# Tuning a minibinder against pyridoxamine 5'-phosphate oxidase

The target is a bacterial protein annotated as pyridoxamine 5'-phosphate oxidase.

Target sequence: MSKMTSTERETYLADLHVGVIGVERPDRAPLTVPIWYAYEPGGEVLVSSLAGSLKARLITAAGRFPITAQDETYPYRYVTAEGALTSIETADDATMSAIAIRYLGEEGGRAFVESFARDHPDAESLLFRMRPEHWLSVDYSKES

Starting binder, 80 residues: GDPYAPTDLEVRLAESQARFFMDEILLLQRRLAAGAGNPAELRRRLRTAQFLLGVIRAEFAGNPEFVAFMKDLDAEARRA

Predicted complex (target, then binder):
């Protein structure tokens, strides 16, 4: 049996991965892009994007998106979570810093946020929260 | 216009983020070569920066201004 339990898939998604989101659009295949995200078991998926960007416009119009995270080497695992948006908010500095630090470490993450604020003082990021409603998961190590 | 074309702000952000990640890559490579810091952490940060720079390259590969910017940035990085 290769399916994950609820605890396993939530723990997997909460671990550090660069996720991939898919965002529907009416006149071509869904937009698929790698993205930083935050998630804690039992909670919501949090992603950010520049206000007015293609990603932000499409996520807002769709009102929902999936995210997938995967291992690219044995043992192969993946988790996809999908659901509707629960909120769209202007990003706050503390949240953006926490996400950047998670992926780049404290020094790199702080530098990333500082360079964005310095170089683009009038730019605004949006935070999107999505509540997972449906899951797909595979852990191929369970098939032996 | 093309509703899926990037705006000028998106292109400028992509350029500044590409420069940020290139500088990060060069810094982390120097630190790893010097044995400075925690190598597992530095390698993880390096892989992340390399991947995200690659994402930016792919996303804006169709934009002539961005492509020209990246050609110059790559040349600068080779000299560093």
């Amino acid at each position: 049996m290769s399916k994950m339990t609820s605890t396993e898939r939530e723990t997997y998604l909460a671990d550090l991965h660069v996720g991939v989101i898919g965002v529907e659009r009416p006149d071509r295949a869904p937009l698929t892009v790698p993205i930083w995200y935050a998630y804690e078991p039992g909670g919501e998926v949090l992603v950010s994007s520049l206000a007015g960007s293609l990603k932000a416009r499409l996520i807002t119009a769709a009102g929902r998106f999936p995210i997938t995270a995967q291992d690219e080497t044995y043992p192969y695992r993946y988790v996809t979570a999908e659901g509707a948006l629960t909120s769209i908010e202007t990003a706050d500095d503390a949240t953006m810093s926490a996400i950047a630090i998670r992926y780049l470490g404290e020094e790199g993450g702080r530098a990333f946020v500082e360079s964005f604020a310095r170089d683009h003082p009038d730019a605004e990021s949006l935070l999107f929260r999505m509540r997972p409603e449906h899951w797909l998961s595979v852990d191929y190590s369970k098939e032996s | 216009g093309d509703p899926y074309a990037p705006t000028d702000l998106e292109v400028r952000l992509a350029e500044s983020q590409a420069r940020f990640f290139m500088d990060e890559i060069l810094l982390l490579q120097r630190r790893l070569a010097a044995g400075a810091g925690n190598p597992a952490e530095l390698r993880r940060r390096l892989r992340t920066a390399q991947f995200l720079l690659g994402v930016i390259r792919a996303e804006f590969a169709g934009n002539p201004e961005f492509v020209a910017f990246m050609k110059d940035l790559d040349a600068e990085a080779r000299r560093a």

The site spans helices, strands and loops of the target. It offers hydrophobic side chains, including Trp36, Leu50, Leu104 and Phe112, alongside charged ones such as Arg25, Arg57 and Glu107. The binder meets it with two helices and an N-terminal loop.

All structures and outcomes here are computed predictions, and none has been tested experimentally. Each step makes one mutation in the reference, meaning the best design so far, and is judged against it. Only a mutation that improves on the reference is carried forward.

## Step 1: p.Phe20Ile

Is the p.Phe20Ile variant predicted to outperform the reference at binding?

Result: No, it underperforms by a wide margin.

Phe20, in the binder's first helix, rests against the target's Ala111 and Phe112. With isoleucine, the binder cannot be placed reliably. The shorter, branched side chain probably fails to cover the surface that the ring does.

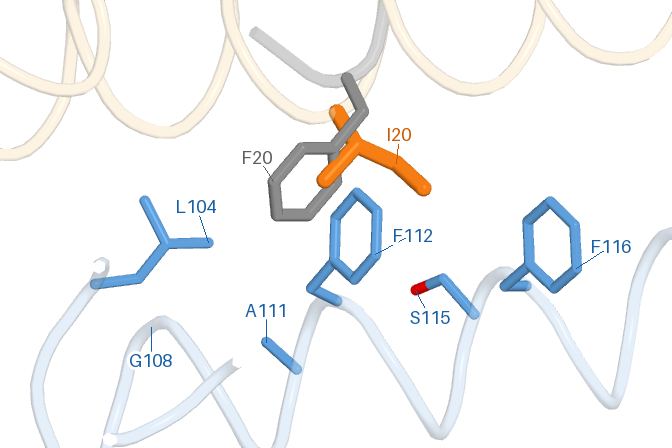
Position 20 in p.Phe20Ile, with the old side chain gray, the new one orange, and target residues including Ala111 and Phe112 blue. These views use one predicted model apiece and draw its polar contacts as dashes; the discussion ignores those that don't recur across predictions.

## Step 2: p.Glu41Trp

Is the predicted effect of p.Glu41Trp on affinity enhancing, neutral or detrimental?

Result: Detrimental.

At this position in the binder's second helix, neither glutamate nor tryptophan keeps a lasting contact with the target. The contacts do not explain the loss.

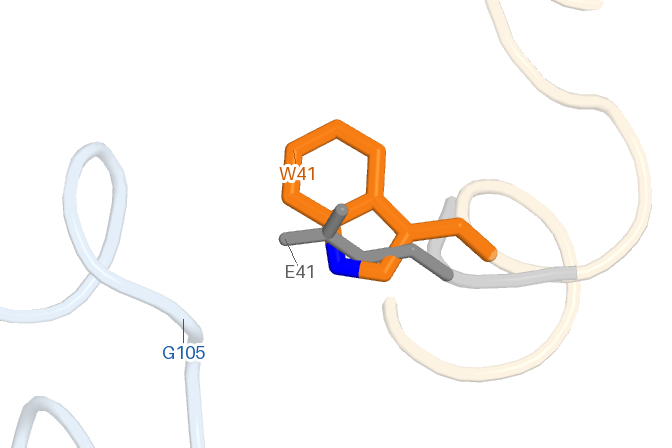
The p.Glu41Trp mutation, shown with target Gly105.

## Step 3: p.Arg45Met

Can p.Arg45Met be expected to benefit engagement of the target?

Result: No, it is inconsequential.

Arg45, in the binder's second helix, leans on target Leu104, hydrogen-bonds to its backbone and forms a salt bridge with Glu107. Methionine keeps only the packing against Leu104, which suggests that the polar interactions are dispensable here.

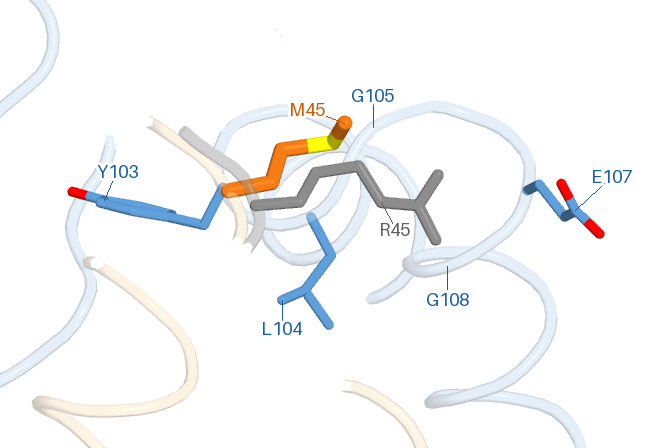
The p.Arg45Met mutation among target residues including Leu104 and Glu107.

## Step 4: p.Glu59Arg

Does the p.Glu59Arg variant beat the reference in modelled binding?

Result: No, they perform alike.

Glu59, in the binder's second helix, only grazes target Lys55, and arginine brushes Leu54 instead. Such marginal contact may be why reversing the charge matters so little.

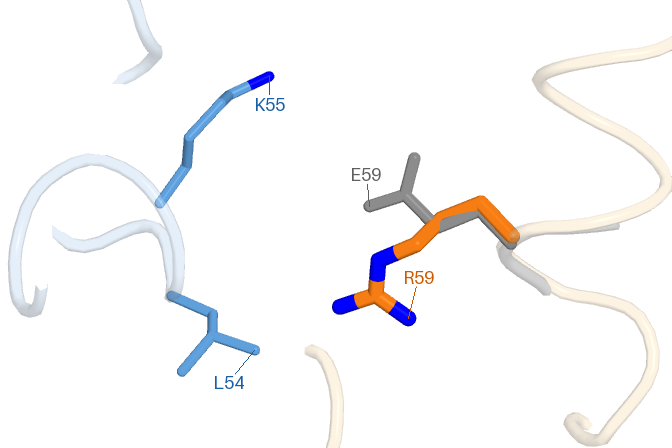
The p.Glu59Arg mutation beside target Leu54 and Lys55.

## Step 5: p.Phe20Trp

How does p.Phe20Trp rate for computed affinity: enhancing, neutral or detrimental?

Result: Detrimental.

Tryptophan retains phenylalanine's contacts with target Ala111 and Phe112 and also reaches Leu104, but binder Arg31 loses its salt bridge to target Glu107. The larger ring may shift how the helix sits. With isoleucine also faring poorly, this position seems to suit a ring of phenylalanine's size.

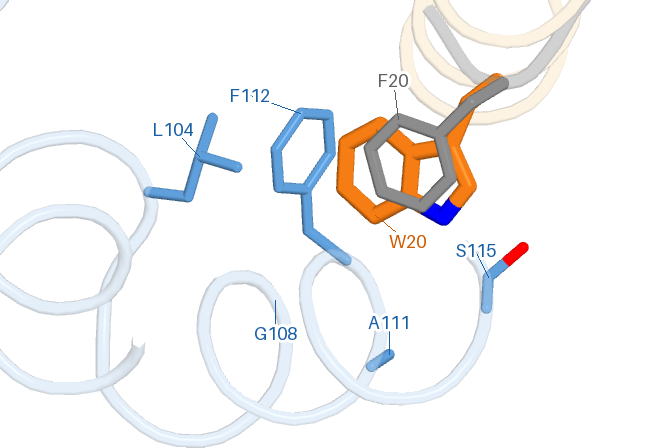
The p.Phe20Trp mutation with target residues including Leu104, Ala111 and Phe112.

## Step 6: p.Thr48Val

Is p.Thr48Val predicted to help the binder engage the target?

Result: No, it makes little difference.

Thr48, in the binder's second helix, lies at the fringe of target Trp36, Tyr103 and Leu104. Valine makes similarly faint contact with the last two. The side chains have nearly the same shape, so threonine's hydroxyl appears to contribute little.

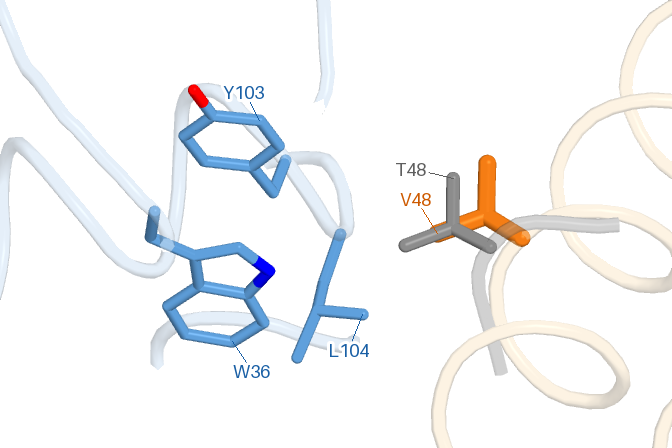
The p.Thr48Val mutation near target Trp36, Tyr103 and Leu104.

## Step 7: p.Phe21Trp

Is the p.Phe21Trp variant expected to bind better than the reference?

Result: No, it performs far worse.

Both rings sit against target Trp36, Leu104 and Phe112 from the binder's first helix. Elsewhere, binder Gln17 loses contact with target Phe112, while binder Glu10 gains a salt bridge to target Arg57 and binder Phe20 reaches target Ser115. The extra bulk may force a rearrangement that costs more than the new contacts repay.

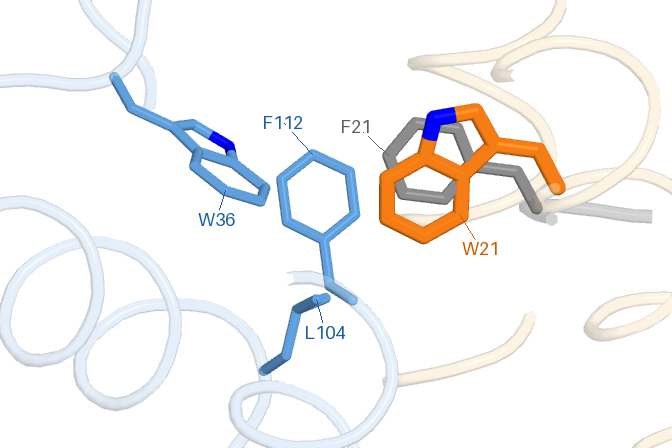
The p.Phe21Trp mutation with target Trp36, Leu104 and Phe112.

## Step 8: p.Arg12Lys

Should p.Arg12Lys be classed as enhancing, neutral or detrimental for predicted affinity?

Result: Neutral.

Arginine and lysine both just skim target His120 from the binder's first helix. Keeping a long, positive side chain at a peripheral position probably leaves little for the target to sense.

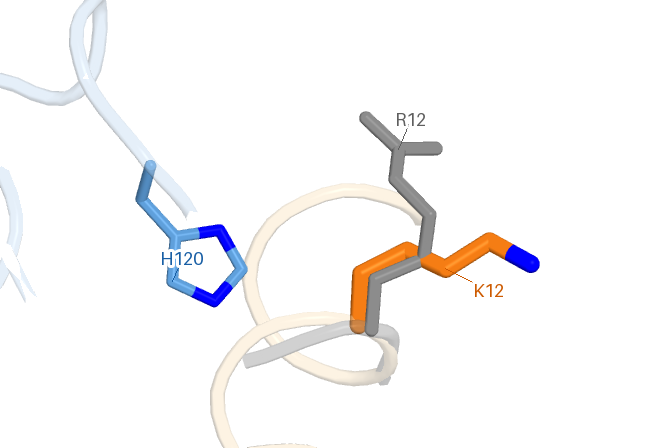
The p.Arg12Lys mutation beside target His120.

## Step 9: p.Phe21Leu

Can p.Phe21Leu be regarded as beneficial for modelled engagement?

Result: No, it is detrimental.

Where phenylalanine nestles among target Trp36, Leu104 and Phe112, leucine hardly reaches Leu104. A new contact between binder Thr48 and target Tyr103 does not make up the difference. Leucine seems to underfill a space that tryptophan crowds.

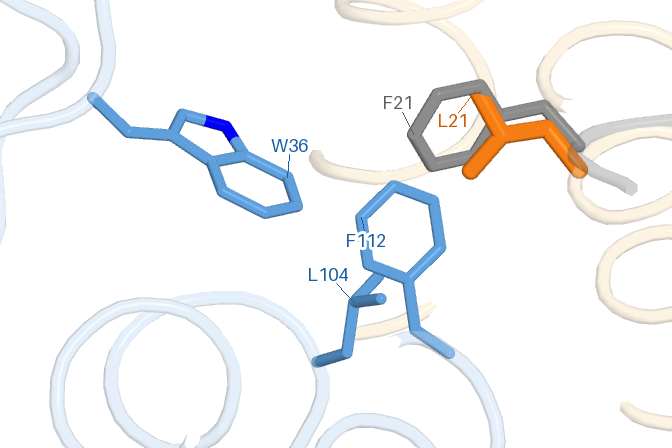
The p.Phe21Leu mutation with target Trp36, Leu104 and Phe112.

## Step 10: p.Arg31Glu

Does the p.Arg31Glu variant outperform the reference in predicted binding?

Result: No, it underperforms.

Arg31, in the binder's first helix, forms a salt bridge with target Glu107, whereas glutamate finds no stable partner. Losing that attraction is the likely cost, perhaps compounded by repulsion between the negative charges.

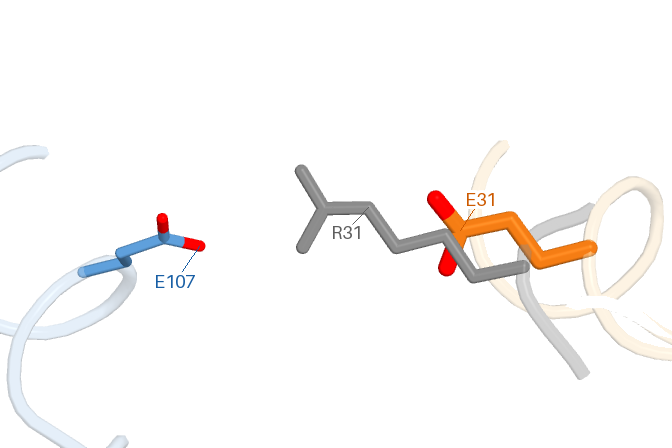
The p.Arg31Glu mutation, shown with target Glu107.

## Step 11: p.Glu10Leu

Is the modelled effect of p.Glu10Leu on affinity enhancing, neutral or detrimental?

Result: Strongly detrimental.

Glu10, in the binder's first helix, lies against target Ser53 and hydrogen-bonds to the backbone of Leu54. The leucine variant yields no trustworthy bound arrangement. Leucine's side chain cannot form that bond, which may anchor this end of the helix.

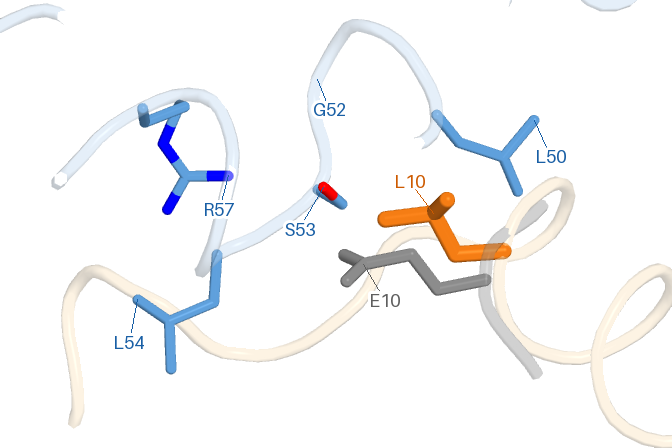
The p.Glu10Leu mutation among target residues including Ser53, Leu54 and Arg57.

## Step 12: p.Leu13Val

Can p.Leu13Val be expected to benefit engagement of the target?

Result: Yes, it is highly beneficial, and this variant becomes the reference.

Valine touches the same target residues as leucine: Leu50, Phe116 and His120. Nearby, binder Glu10 gains a salt bridge to target Arg57. The smaller side chain may let the first helix settle more comfortably while preserving its hydrophobic contacts.

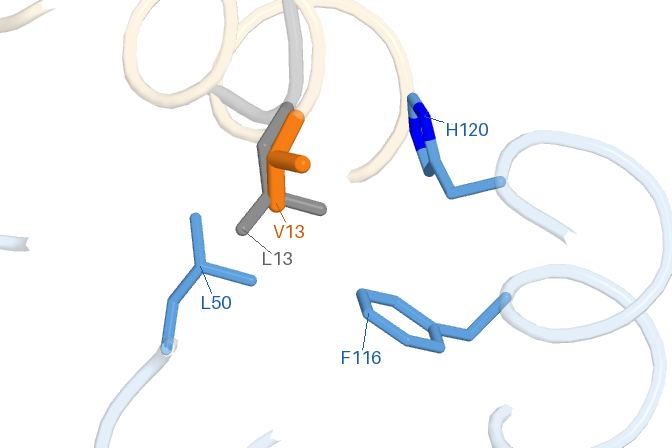
The p.Leu13Val mutation with target Leu50, Phe116 and His120.

## Step 13: p.Glu15Met

Is the p.Glu15Met variant predicted to bind better than the reference, which now carries Val13?

Result: No, they perform alike.

Neither side chain at this first-helix position contacts the target consistently. The salt bridge between binder Glu10 and target Arg57 disappears without evident cost, hinting that it is not the main source of Val13's advantage.

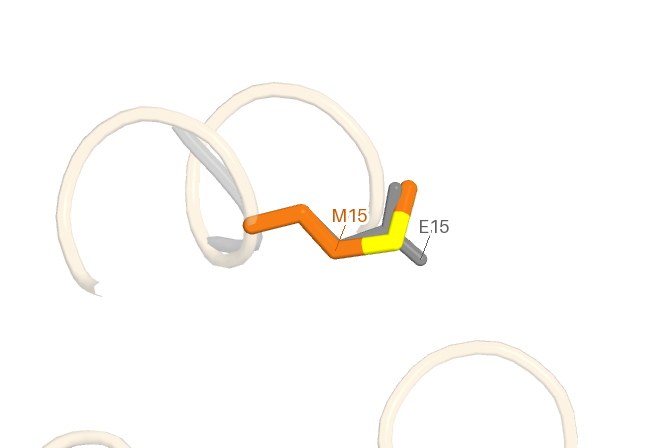
The p.Glu15Met mutation, with no target residue near enough to show.

## Step 14: p.Leu52Met

How does p.Leu52Met rate for predicted affinity: enhancing, neutral or detrimental?

Result: Enhancing, so Met52 joins Val13 in the reference.

Leucine and methionine both meet target Trp36 from the binder's second helix, and binder Thr48 now settles against target Leu104. Methionine is flexible, and its sulfur can interact favorably with aromatic rings, so it may fit the tryptophan better.

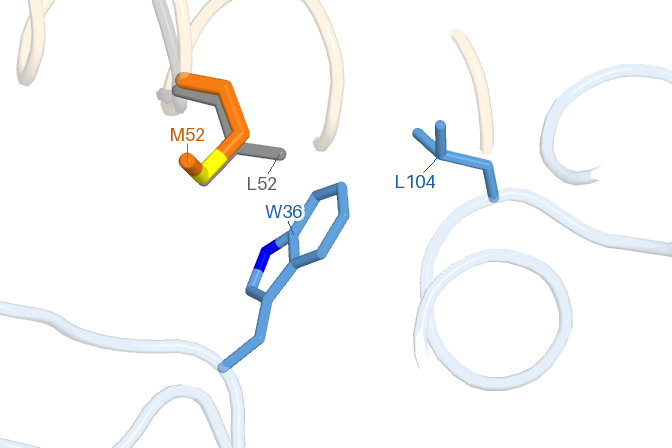
The p.Leu52Met mutation near target Trp36 and Leu104.

## Step 15: p.Arg45Ile

Is p.Arg45Ile predicted to help the binder engage the target?

Result: Yes, it is beneficial, and the reference takes on Ile45.

Isoleucine keeps arginine's contact with target Leu104 and gives up the salt bridge to Glu107. Binder Leu9 gains contact with target Ala123, while binder Ser16 and Thr48 lose theirs with target Asp119 and Leu104, respectively. A compact, branched side chain may suit Leu104 better than a long, flexible one. That would fit methionine's neutral outcome, although methionine is judged against an earlier reference.

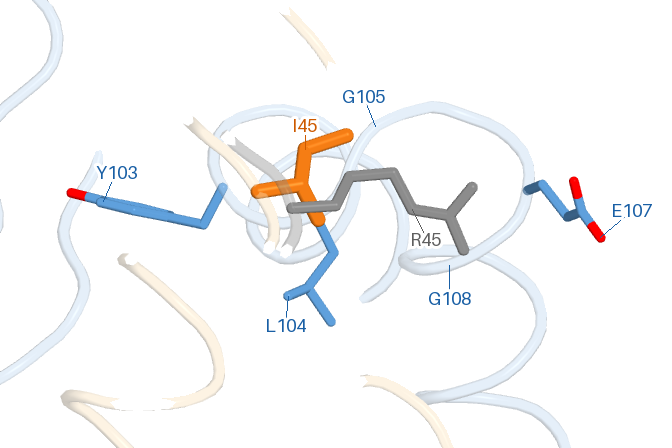
The p.Arg45Ile mutation among target residues including Tyr103, Leu104 and Glu107.

## Step 16: p.Tyr4Asp

Does the p.Tyr4Asp variant outperform the reference in computed binding?

Result: No, they perform alike, and Tyr4 stays.

In the binder's N-terminal loop, Tyr4 lies against target Arg25, Asp27, Arg28 and Leu54, and hydrogen-bonds to Asp27. Aspartate keeps the Leu54 contact and forms salt bridges with Arg25 and Arg28. Charge pairing appears to compensate for the lost ring.

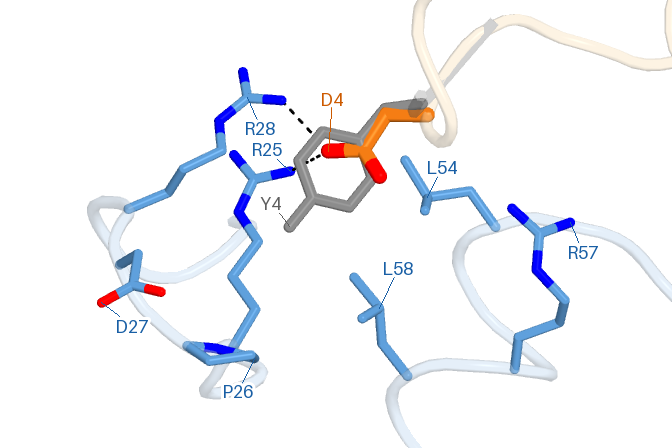
The p.Tyr4Asp mutation with target residues including Arg25, Asp27, Arg28 and Leu54.

## The final design: p.Leu13Val + p.Arg45Ile + p.Leu52Met

The best design carries p.Leu13Val + p.Arg45Ile + p.Leu52Met. It is predicted to bind far better than the starting design, and its interface is modelled with confidence.

Final sequence: GDPYAPTDLEVRVAESQARFFMDEILLLQRRLAAGAGNPAELRRILRTAQFMLGVIRAEFAGNPEFVAFMKDLDAEARRA

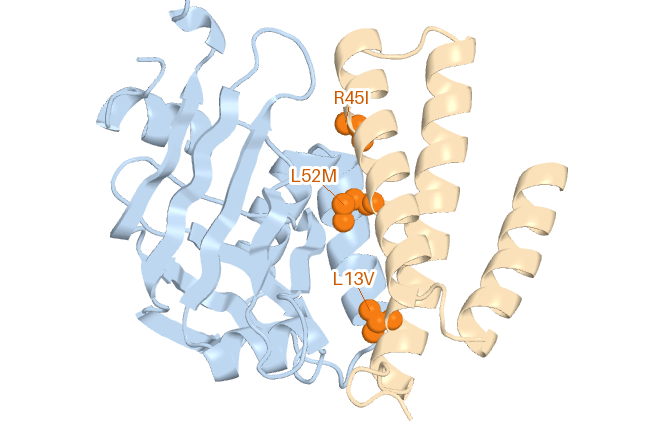
The whole final complex, with the target pale blue, the binder pale orange, and Val13, Ile45 and Met52 as orange spheres.

## What this target wants from a binder

On the binder's first helix, the predictions favor carefully sized hydrophobic side chains. Valine at position 13 suits the target's Leu50, Phe116 and His120, and phenylalanines at 20 and 21 suit the surface around Trp36, Leu104 and Phe112. Polar partners flank this core: binder Glu10 for the backbone of target Leu54, and binder Arg31 for target Glu107.

On the second helix, they favor isoleucine at 45 against target Leu104 and methionine at 52 against target Trp36. Binder Arg44, Phe51 and Val55 also line the interface, though no step probes them. Positions 4, 12, 15, 48 and 59 each tolerate the one alternative tried.

The predictions argue against enlarging Phe20 or Phe21 to tryptophan, trading those rings for branched aliphatic side chains, placing leucine at 10, reversing the charge at 31, or adding tryptophan at 41. At this site, a side chain's fit appears to matter more than how many target residues it reaches.